Binder design against holo-[acyl-carrier-protein] synthase

Target sequence: MLSTGIDIIEIERIKKTINRYGNKFLNRIYSEKEIDYCHSKSNPYPSYAVRFAAKEAYIKYNEGLNGLNFKDIEIRNNQNGKPLLYIKGKKKKCSISLSHSRKNAVAVVIGGKN

Starting binder sequence: MSEEERRMIEELIKEFQELLKKGELDEAKKLLKRRAKDFDEDTAIDIATKVADLDLMVIGFDLLDN

Folding the sequences together gives this model.
Amino acid sequence: MLSTGIDIIEIERIKKTINRYGNKFLNRIYSEKEIDYCHSKSNPYPSYAVRFAAKEAYIKYNEGLNGLNFKDIEIRNNQNGKPLLYIKGKKKKCSISLSHSRKNAVAVVIGGKN
Amino acid sequence: MSEEERRMIEELIKEFQELLKKGELDEAKKLLKRRAKDFDEDTAIDIATKVADLDLMVIGFDLLDN
């Protein structure tokens, strides 16, 4: 049986939040690895926004946080740039896909509940 | 934190989740602002983060700035 989660968010909302609260927001929502990855980009905000959407999509897929913090839900990219999902440092079998336009970021999580 | 405080936080998270299910965002915002006086402001942000709602997170961070 497959479960799914999907989320969409405006990149500008994430940008404004990061610009206003800085590290207070970043350190509560994102892992250090995620921050390093996003900051390596000339424009980091789409990368932050898709990761926020991915965490929300995972929460919908997982039917809640179930004791996790937001930064425990971690998106890492493999050598080819494919996004993979890690929960508390362990790679998950569920699949994720990330995309963005100029204004919006979207993420989907698909997998089995087993 | 005490066991009693932990239970109160878990009950509050449920209350936020019910309000958001009903689409009562304004009531959720009022609830967070009201209860932030009962806890330190870092606790209010942790609650908003656990509810996983960006609008509530912004309100929680605003409480720290004020």

All structures and outcomes here come from computed predictions, and none reflects a measured affinity.

Mutant 1. A52F/V58P/D62A changes a loop residue and two helix 4 residues of the binder. The starting design has no reliable placement on the target, so their contacts are unknown. The mutant is less likely to bind, by the model, and also lacks a reliable placement. Proline may disrupt the helix, but no contacts are available to explain the result.

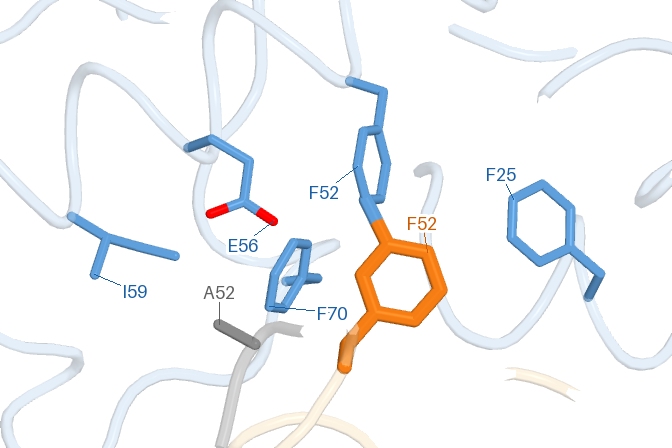
A52F with target Phe25, Phe52, Glu56, Ile59 and Phe70, showing the old side chain in gray, the new one in orange and target residues in blue. These views use one predicted model apiece and draw its polar contacts as dashes; the text follows the consensus of the predictions, so the two can differ.

Mutant 2. D42W/L54Y/F61D alters a loop and helix 4 of the starting design, again at residues without known contacts. The combination is computed to be unfavorable. The binding mode remains uncertain, and the effects of the substitutions cannot be separated.

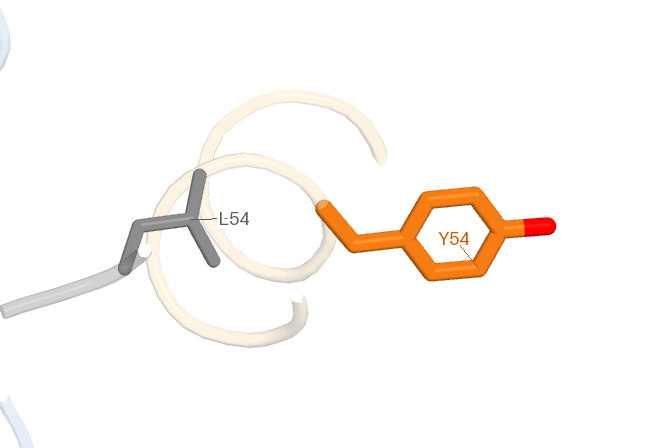
L54Y, with the old binder laid onto the new pose and no target residue near enough to draw.

Mutant 3. A52I puts a branched side chain in place of the binder's loop alanine, which has no assigned partner. It is inferior by the score. With neither version docked convincingly, the cause is unclear.

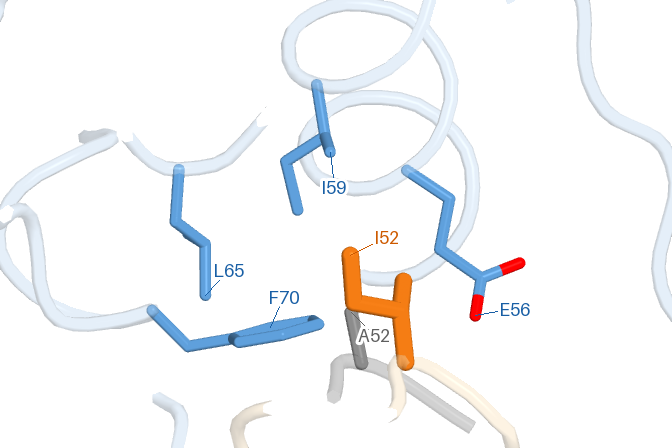
A52I with target Glu56, Ile59, Leu65 and Phe70.

Mutant 4. D46Y/V58W/L64D replaces residues in binder helices 3 and 4 whose contacts are likewise undefined. The model predicts weaker binding. No dependable interface emerges to suggest a reason.

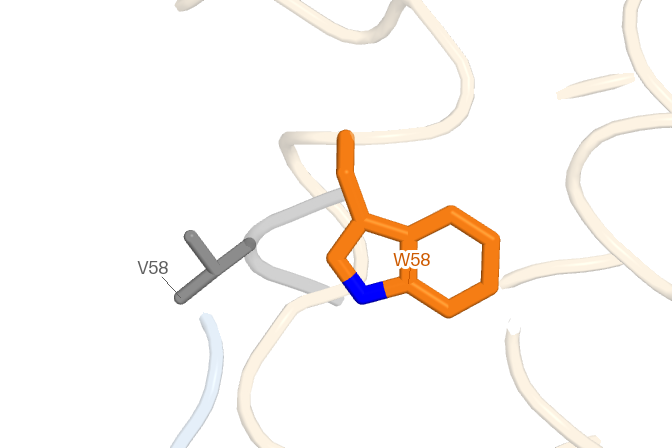
V58W, with the old binder laid onto the new pose and no target residue in drawing range.

Mutant 5. D55G removes an acidic side chain, with no established partner, from binder helix 4. This is predicted to destabilize the complex, whose arrangement stays uncertain. Glycine's poor helix propensity may contribute. The starting sequence remains the working design.

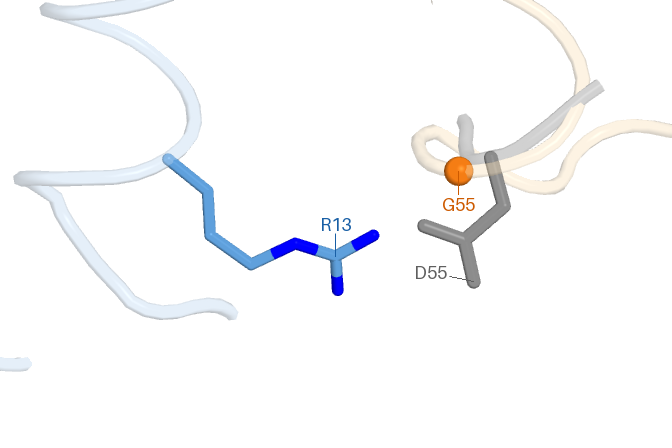
D55G with target Arg13.

Mutant 6. L54F/D62E changes two helix 4 residues of the still unplaced binder. The mutant is far more likely to bind, by the model, and becomes the working design. It adopts a defined position, with binder Phe54 against target Ile9, Arg13, Ile14, Phe25 and Phe52, while binder Glu62 only grazes target Tyr21. The aromatic ring plausibly anchors the binder in this largely hydrophobic pocket, although neither substitution is tested alone.

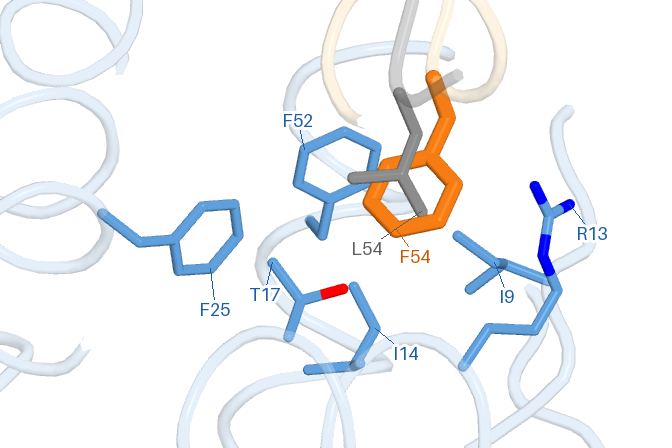
L54F with target Ile9, Arg13, Ile14, Thr17, Phe25 and Phe52.

Mutant 7. K22Q/D42E/M57I replaces binder Lys22, which has no consistent target contact; Asp42, which forms a salt bridge with target Arg28; and Met57, which rests on target Ile29, Phe52 and Phe70. The result is superior by the score, and all three are carried forward. Gln22 stays off the interface, Glu42 keeps the bridge, and Ile57 retains both phenylalanines but loses Ile29. The less flexible isoleucine may suit this aromatic surface, but the contacts show no obvious gain.

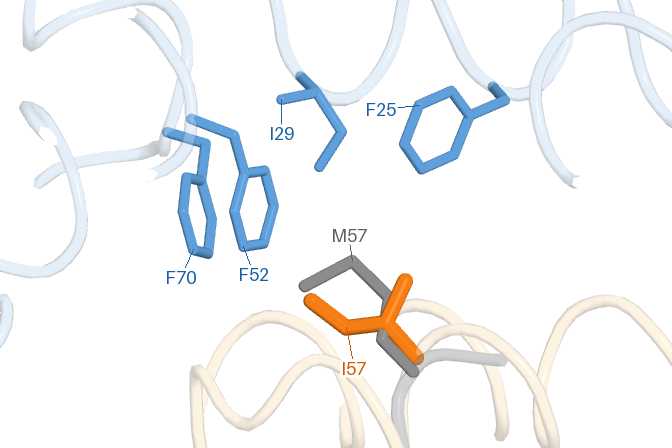
M57I with target Phe25, Ile29, Phe52 and Phe70.

Mutant 8. I45Y/T49F/F61K affects binder Ile45, which lies against target Arg28; Thr49, which brushes target Arg28, Ile29, Leu65 and Phe70; and Phe61, which covers target Tyr21, Lys24, Phe25 and Arg28. Binding is predicted to weaken greatly, and the binder loses its defined position. Lys61 would bring positive charge to a basic patch, and the new rings may crowd helix 3 against the target.

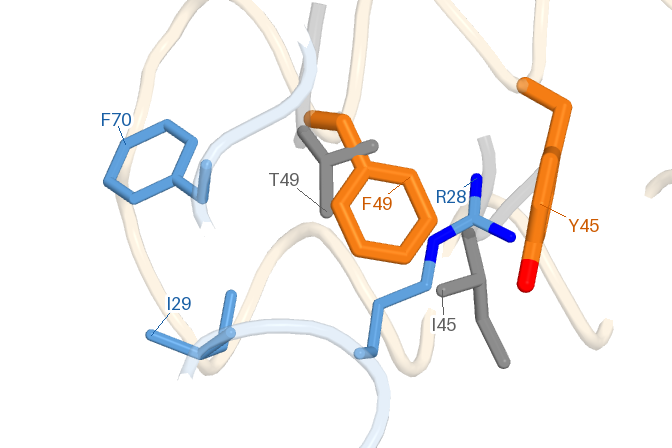
T49F and I45Y with target Arg28, Ile29 and Phe70.

Mutant 9. D46N/F54I/I57R changes binder Asp46, a salt-bridge partner of target Arg28, along with Phe54 in the hydrophobic pocket and Ile57 on target Phe52 and Phe70. The set is computed to be strongly unfavorable, and no reliable docking remains. Neutralizing the aspartate, shrinking the pocket residue and placing a charge on a nonpolar surface could each be responsible.

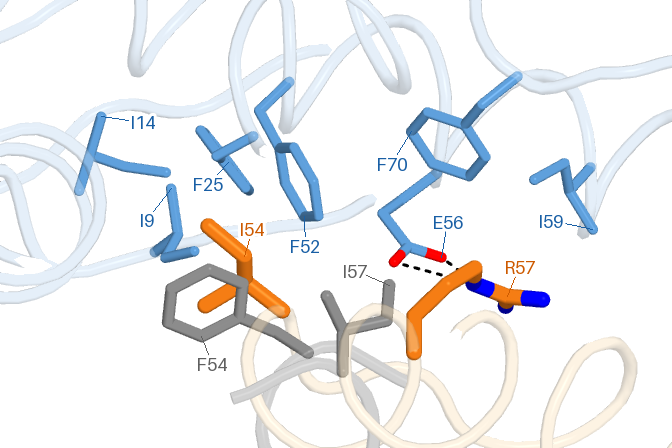
F54I and I57R with target Ile9, Ile14, Phe25, Phe52, Glu56, Ile59 and Phe70.

Mutant 10. T49L replaces the helix 3 threonine that makes only glancing contact with target Arg28, Ile29, Leu65 and Phe70. The substitution is predicted to stabilize the complex and joins the working design. Leu49 sits firmly on target Arg28 and Phe70, although binder Ile45 eases off Arg28 and binder Ala52 loses its packing with target Ile59. Leucine probably reaches the nonpolar arginine stem and the ring better than threonine does, with less bulk than phenylalanine.

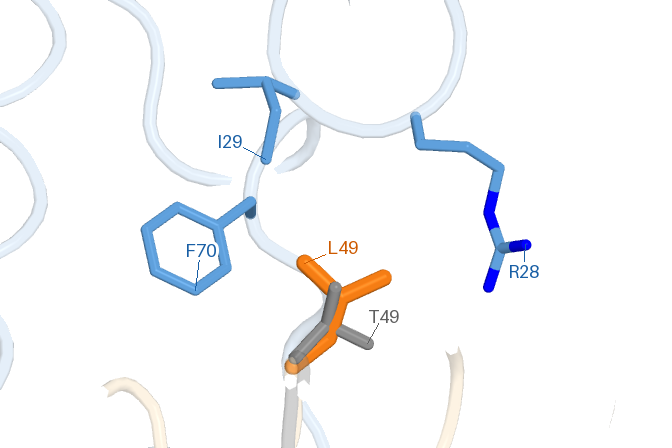
T49L with target Arg28, Ile29 and Phe70.

Mutant 11. E42K/F54E/D65T alters binder Glu42, paired with target Arg28; Phe54, in the pocket; and Asp65, which bridges to target Arg20 and both packs against and hydrogen-bonds to target Tyr21. By the model, this mutant is much less likely to bind, and its placement becomes uncertain. Burying glutamate among hydrophobic residues is probably costly, as is removing two acidic partners of target arginines.

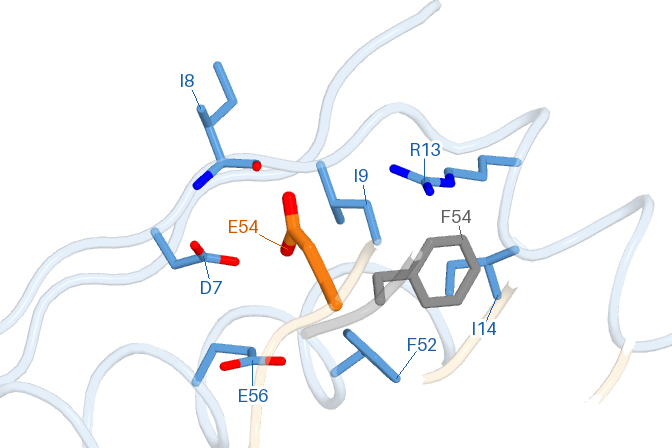
F54E with target Asp7, Ile8, Ile9, Arg13, Ile14, Phe52 and Glu56.

Mutant 12. I45Q/F61I/E62N replaces binder Ile45 and Glu62, which lightly touch target Arg28 and Tyr21 respectively, and Phe61, which spans target Tyr21, Lys24, Phe25 and Arg28. It is far inferior by the score. Gln45 packs against Arg28 and Asn62 packs against and hydrogen-bonds to Tyr21, but Ile61 reaches only Tyr21 and Phe25. Binder Phe54 gains target Thr17, binder Asp46 loses its bridge to Arg28, and binder Asp65 trades its Arg20 bridge and Tyr21 hydrogen bond for pairing with Lys24. The new contacts apparently cannot offset the lost ring and polar interactions.

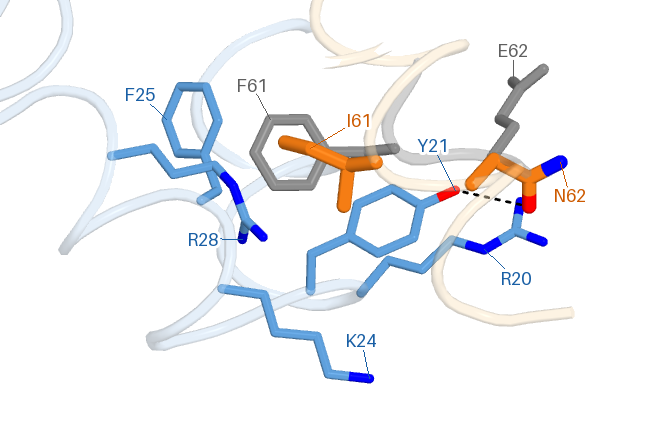
F61I and E62N with target Arg20, Tyr21, Lys24, Phe25 and Arg28.

Mutant 13. K50R/F54R changes binder Lys50, which skims target Leu65, and the pocket residue Phe54. The pair is predicted to destabilize the complex severely, leaving no dependable binding mode. Since K50R is conservative, the likelier cause is Arg54, which would bring charge into the hydrophobic pocket beside target Arg13.

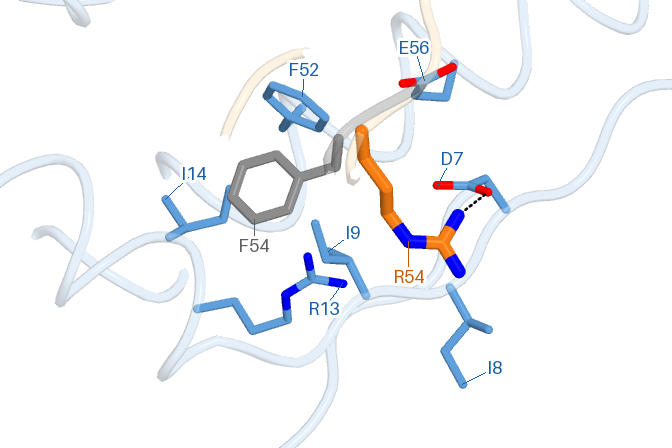
F54R with target Asp7, Ile8, Ile9, Arg13, Ile14, Phe52 and Glu56.

Mutant 14. F16L/K37Y/L64D changes binder Phe16 and Lys37, neither in steady contact with the target, and Leu64, which just reaches target Lys24. The combination is computed to be favorable and becomes the working design. Leu16 and Tyr37 remain off the interface, while Asp64 packs against Lys24 and forms a salt bridge with it. Binder Glu42 loses its bridge to target Arg28, and binder Asp65 loses its Arg20 bridge and Tyr21 hydrogen bond. The new charge pair may explain the gain, but L64D is not isolated, and it also appears in mutant 4, where the binder has no defined position to support such a pair.

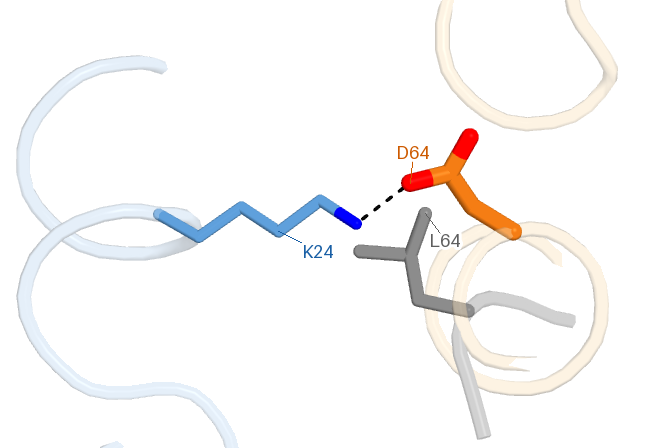
L64D with target Lys24.

Mutant 15. E3P/L20V/G60A changes two residues in binder helix 1 and one in helix 4, none with a lasting target contact. The mutant is predicted to weaken binding. The new residues make no steady contacts either, so the interface offers no explanation, and the cause may lie in the binder's own fold.

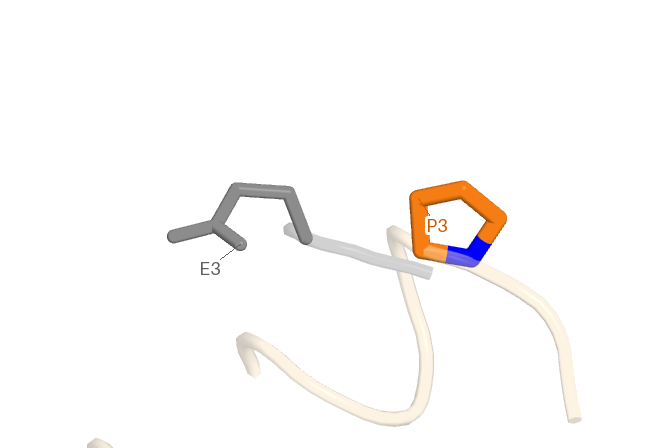
E3P, with no target residue close enough to draw.

Mutant 16. E24K/D46V/N66Q replaces binder loop residues Glu24 and Asn66, both off the interface, and Asp46, which bridges to target Arg28. The model rates it less likely to bind. Val46 only grazes Arg28, and the new loop residues find no partners. Binder Glu42 and Ile45 regain their contacts with Arg28, while binder Asp64 packs less closely on target Lys24. The bridge from position 42 seems an incomplete replacement for the one from 46.

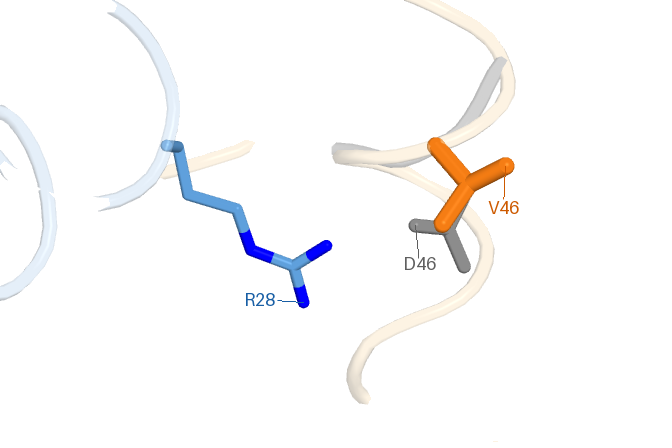
D46V with target Arg28.

Mutant 17. K14G/I59S/D64V changes binder Lys14 and Ile59, which have no steady target partners, and Asp64, which pairs with target Lys24. The result is inferior by the score. Val64 makes only marginal contact with Lys24, though binder Glu42 and Asp65 recover their bridges to target Arg28 and Arg20. The lost charge pair is a plausible cause, and Gly14 and Ser59, still off the interface, may also loosen their helices.

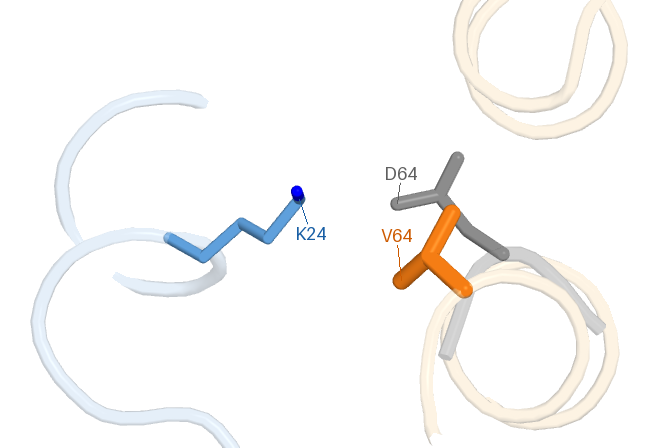
D64V with target Lys24.

Mutant 18. L49I/I57V alters binder Leu49, on target Arg28 and Phe70, and Ile57, on target Phe52 and Phe70. A large loss of binding strength is predicted, and the binder no longer docks reliably. Both residues stay hydrophobic, so shape probably matters: Ile49 branches closer to the backbone and Val57 is shorter, which may leave Phe70 poorly covered from both sides.

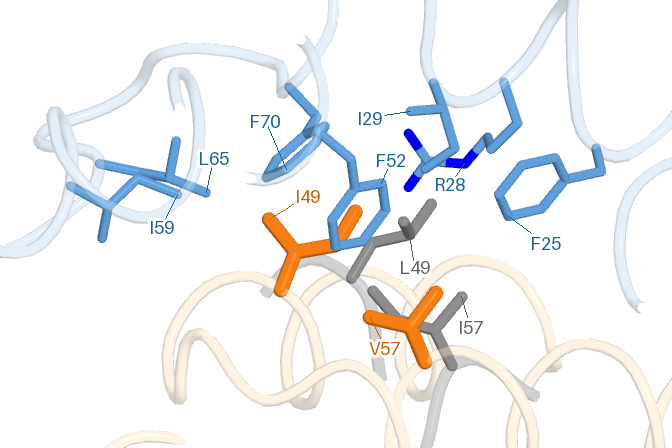
L49I and I57V with target Phe25, Arg28, Ile29, Phe52, Ile59, Leu65 and Phe70.

Mutant 19. T43D/L63I changes a binder loop residue and a helix 4 residue, neither in regular contact with the target. The pair is computed to be unfavorable. Both new residues remain off the interface, and binder Ile45 gains packing against target Arg28, so the contacts do not account for the decline.

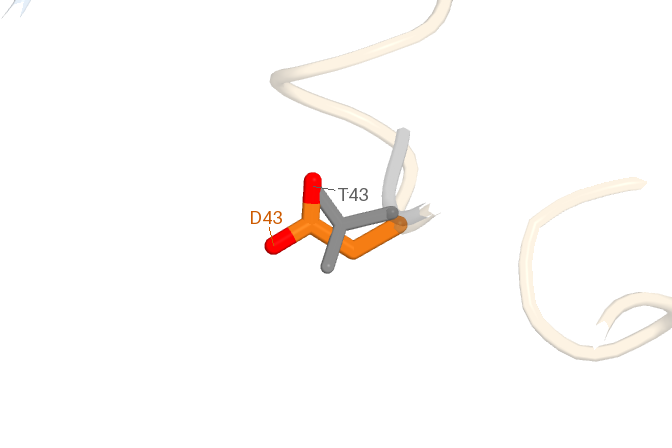
T43D, with no target residue near enough to show.

The best design overall is mutant 14, which carries F16L/K22Q/K37Y/D42E/T49L/L54F/M57I/D62E/L64D. It is far more likely to bind than the starting design, by the model, and its interface is predicted with confidence.

Final binder sequence: MSEEERRMIEELIKELQELLKQGELDEAKKLLKRRAYDFDEETAIDIALKVADFDLIVIGFELDDN

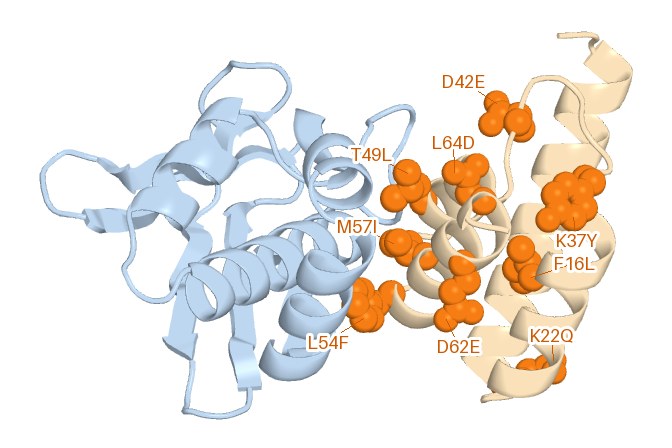
The whole final complex, with the target in pale blue, the binder in pale orange and side chains that differ from the start as orange spheres.

Against this target, the predictions favor a closely fitted hydrophobic center, supplied mainly by binder helices 3 and 4. Position 54 suits phenylalanine, which in the final design lies against target Ile9, Arg13, Ile14 and Phe52. Position 61 suits another phenylalanine, broad enough to span target Tyr21, Lys24, Phe25 and Arg28. Binder Leu49, Ala52 and Ile57 gather around target Phe70, with Leu49 also on target Arg28 and Ile57 on target Phe52. Leucine at 49 is the only gain traced to a single substitution.

Around that center, the predictions favor acidic side chains facing the target's basic residues. Binder Asp46 pairs with target Arg28, Asp55 with Arg13, and both Asp64 and Asp65 with Lys24, while Asp65 also rests on target Tyr21.

The predictions argue against charges at binder positions 54, 57 and 61, smaller side chains at those sites, phenylalanine or isoleucine at 49, and removal of the aspartates that pair with the target. Most of these warnings come from combined substitutions, so the cost of each remains an inference. Mutants changed only outside the interface are also inferior by the score, so those positions should not be assumed free to vary.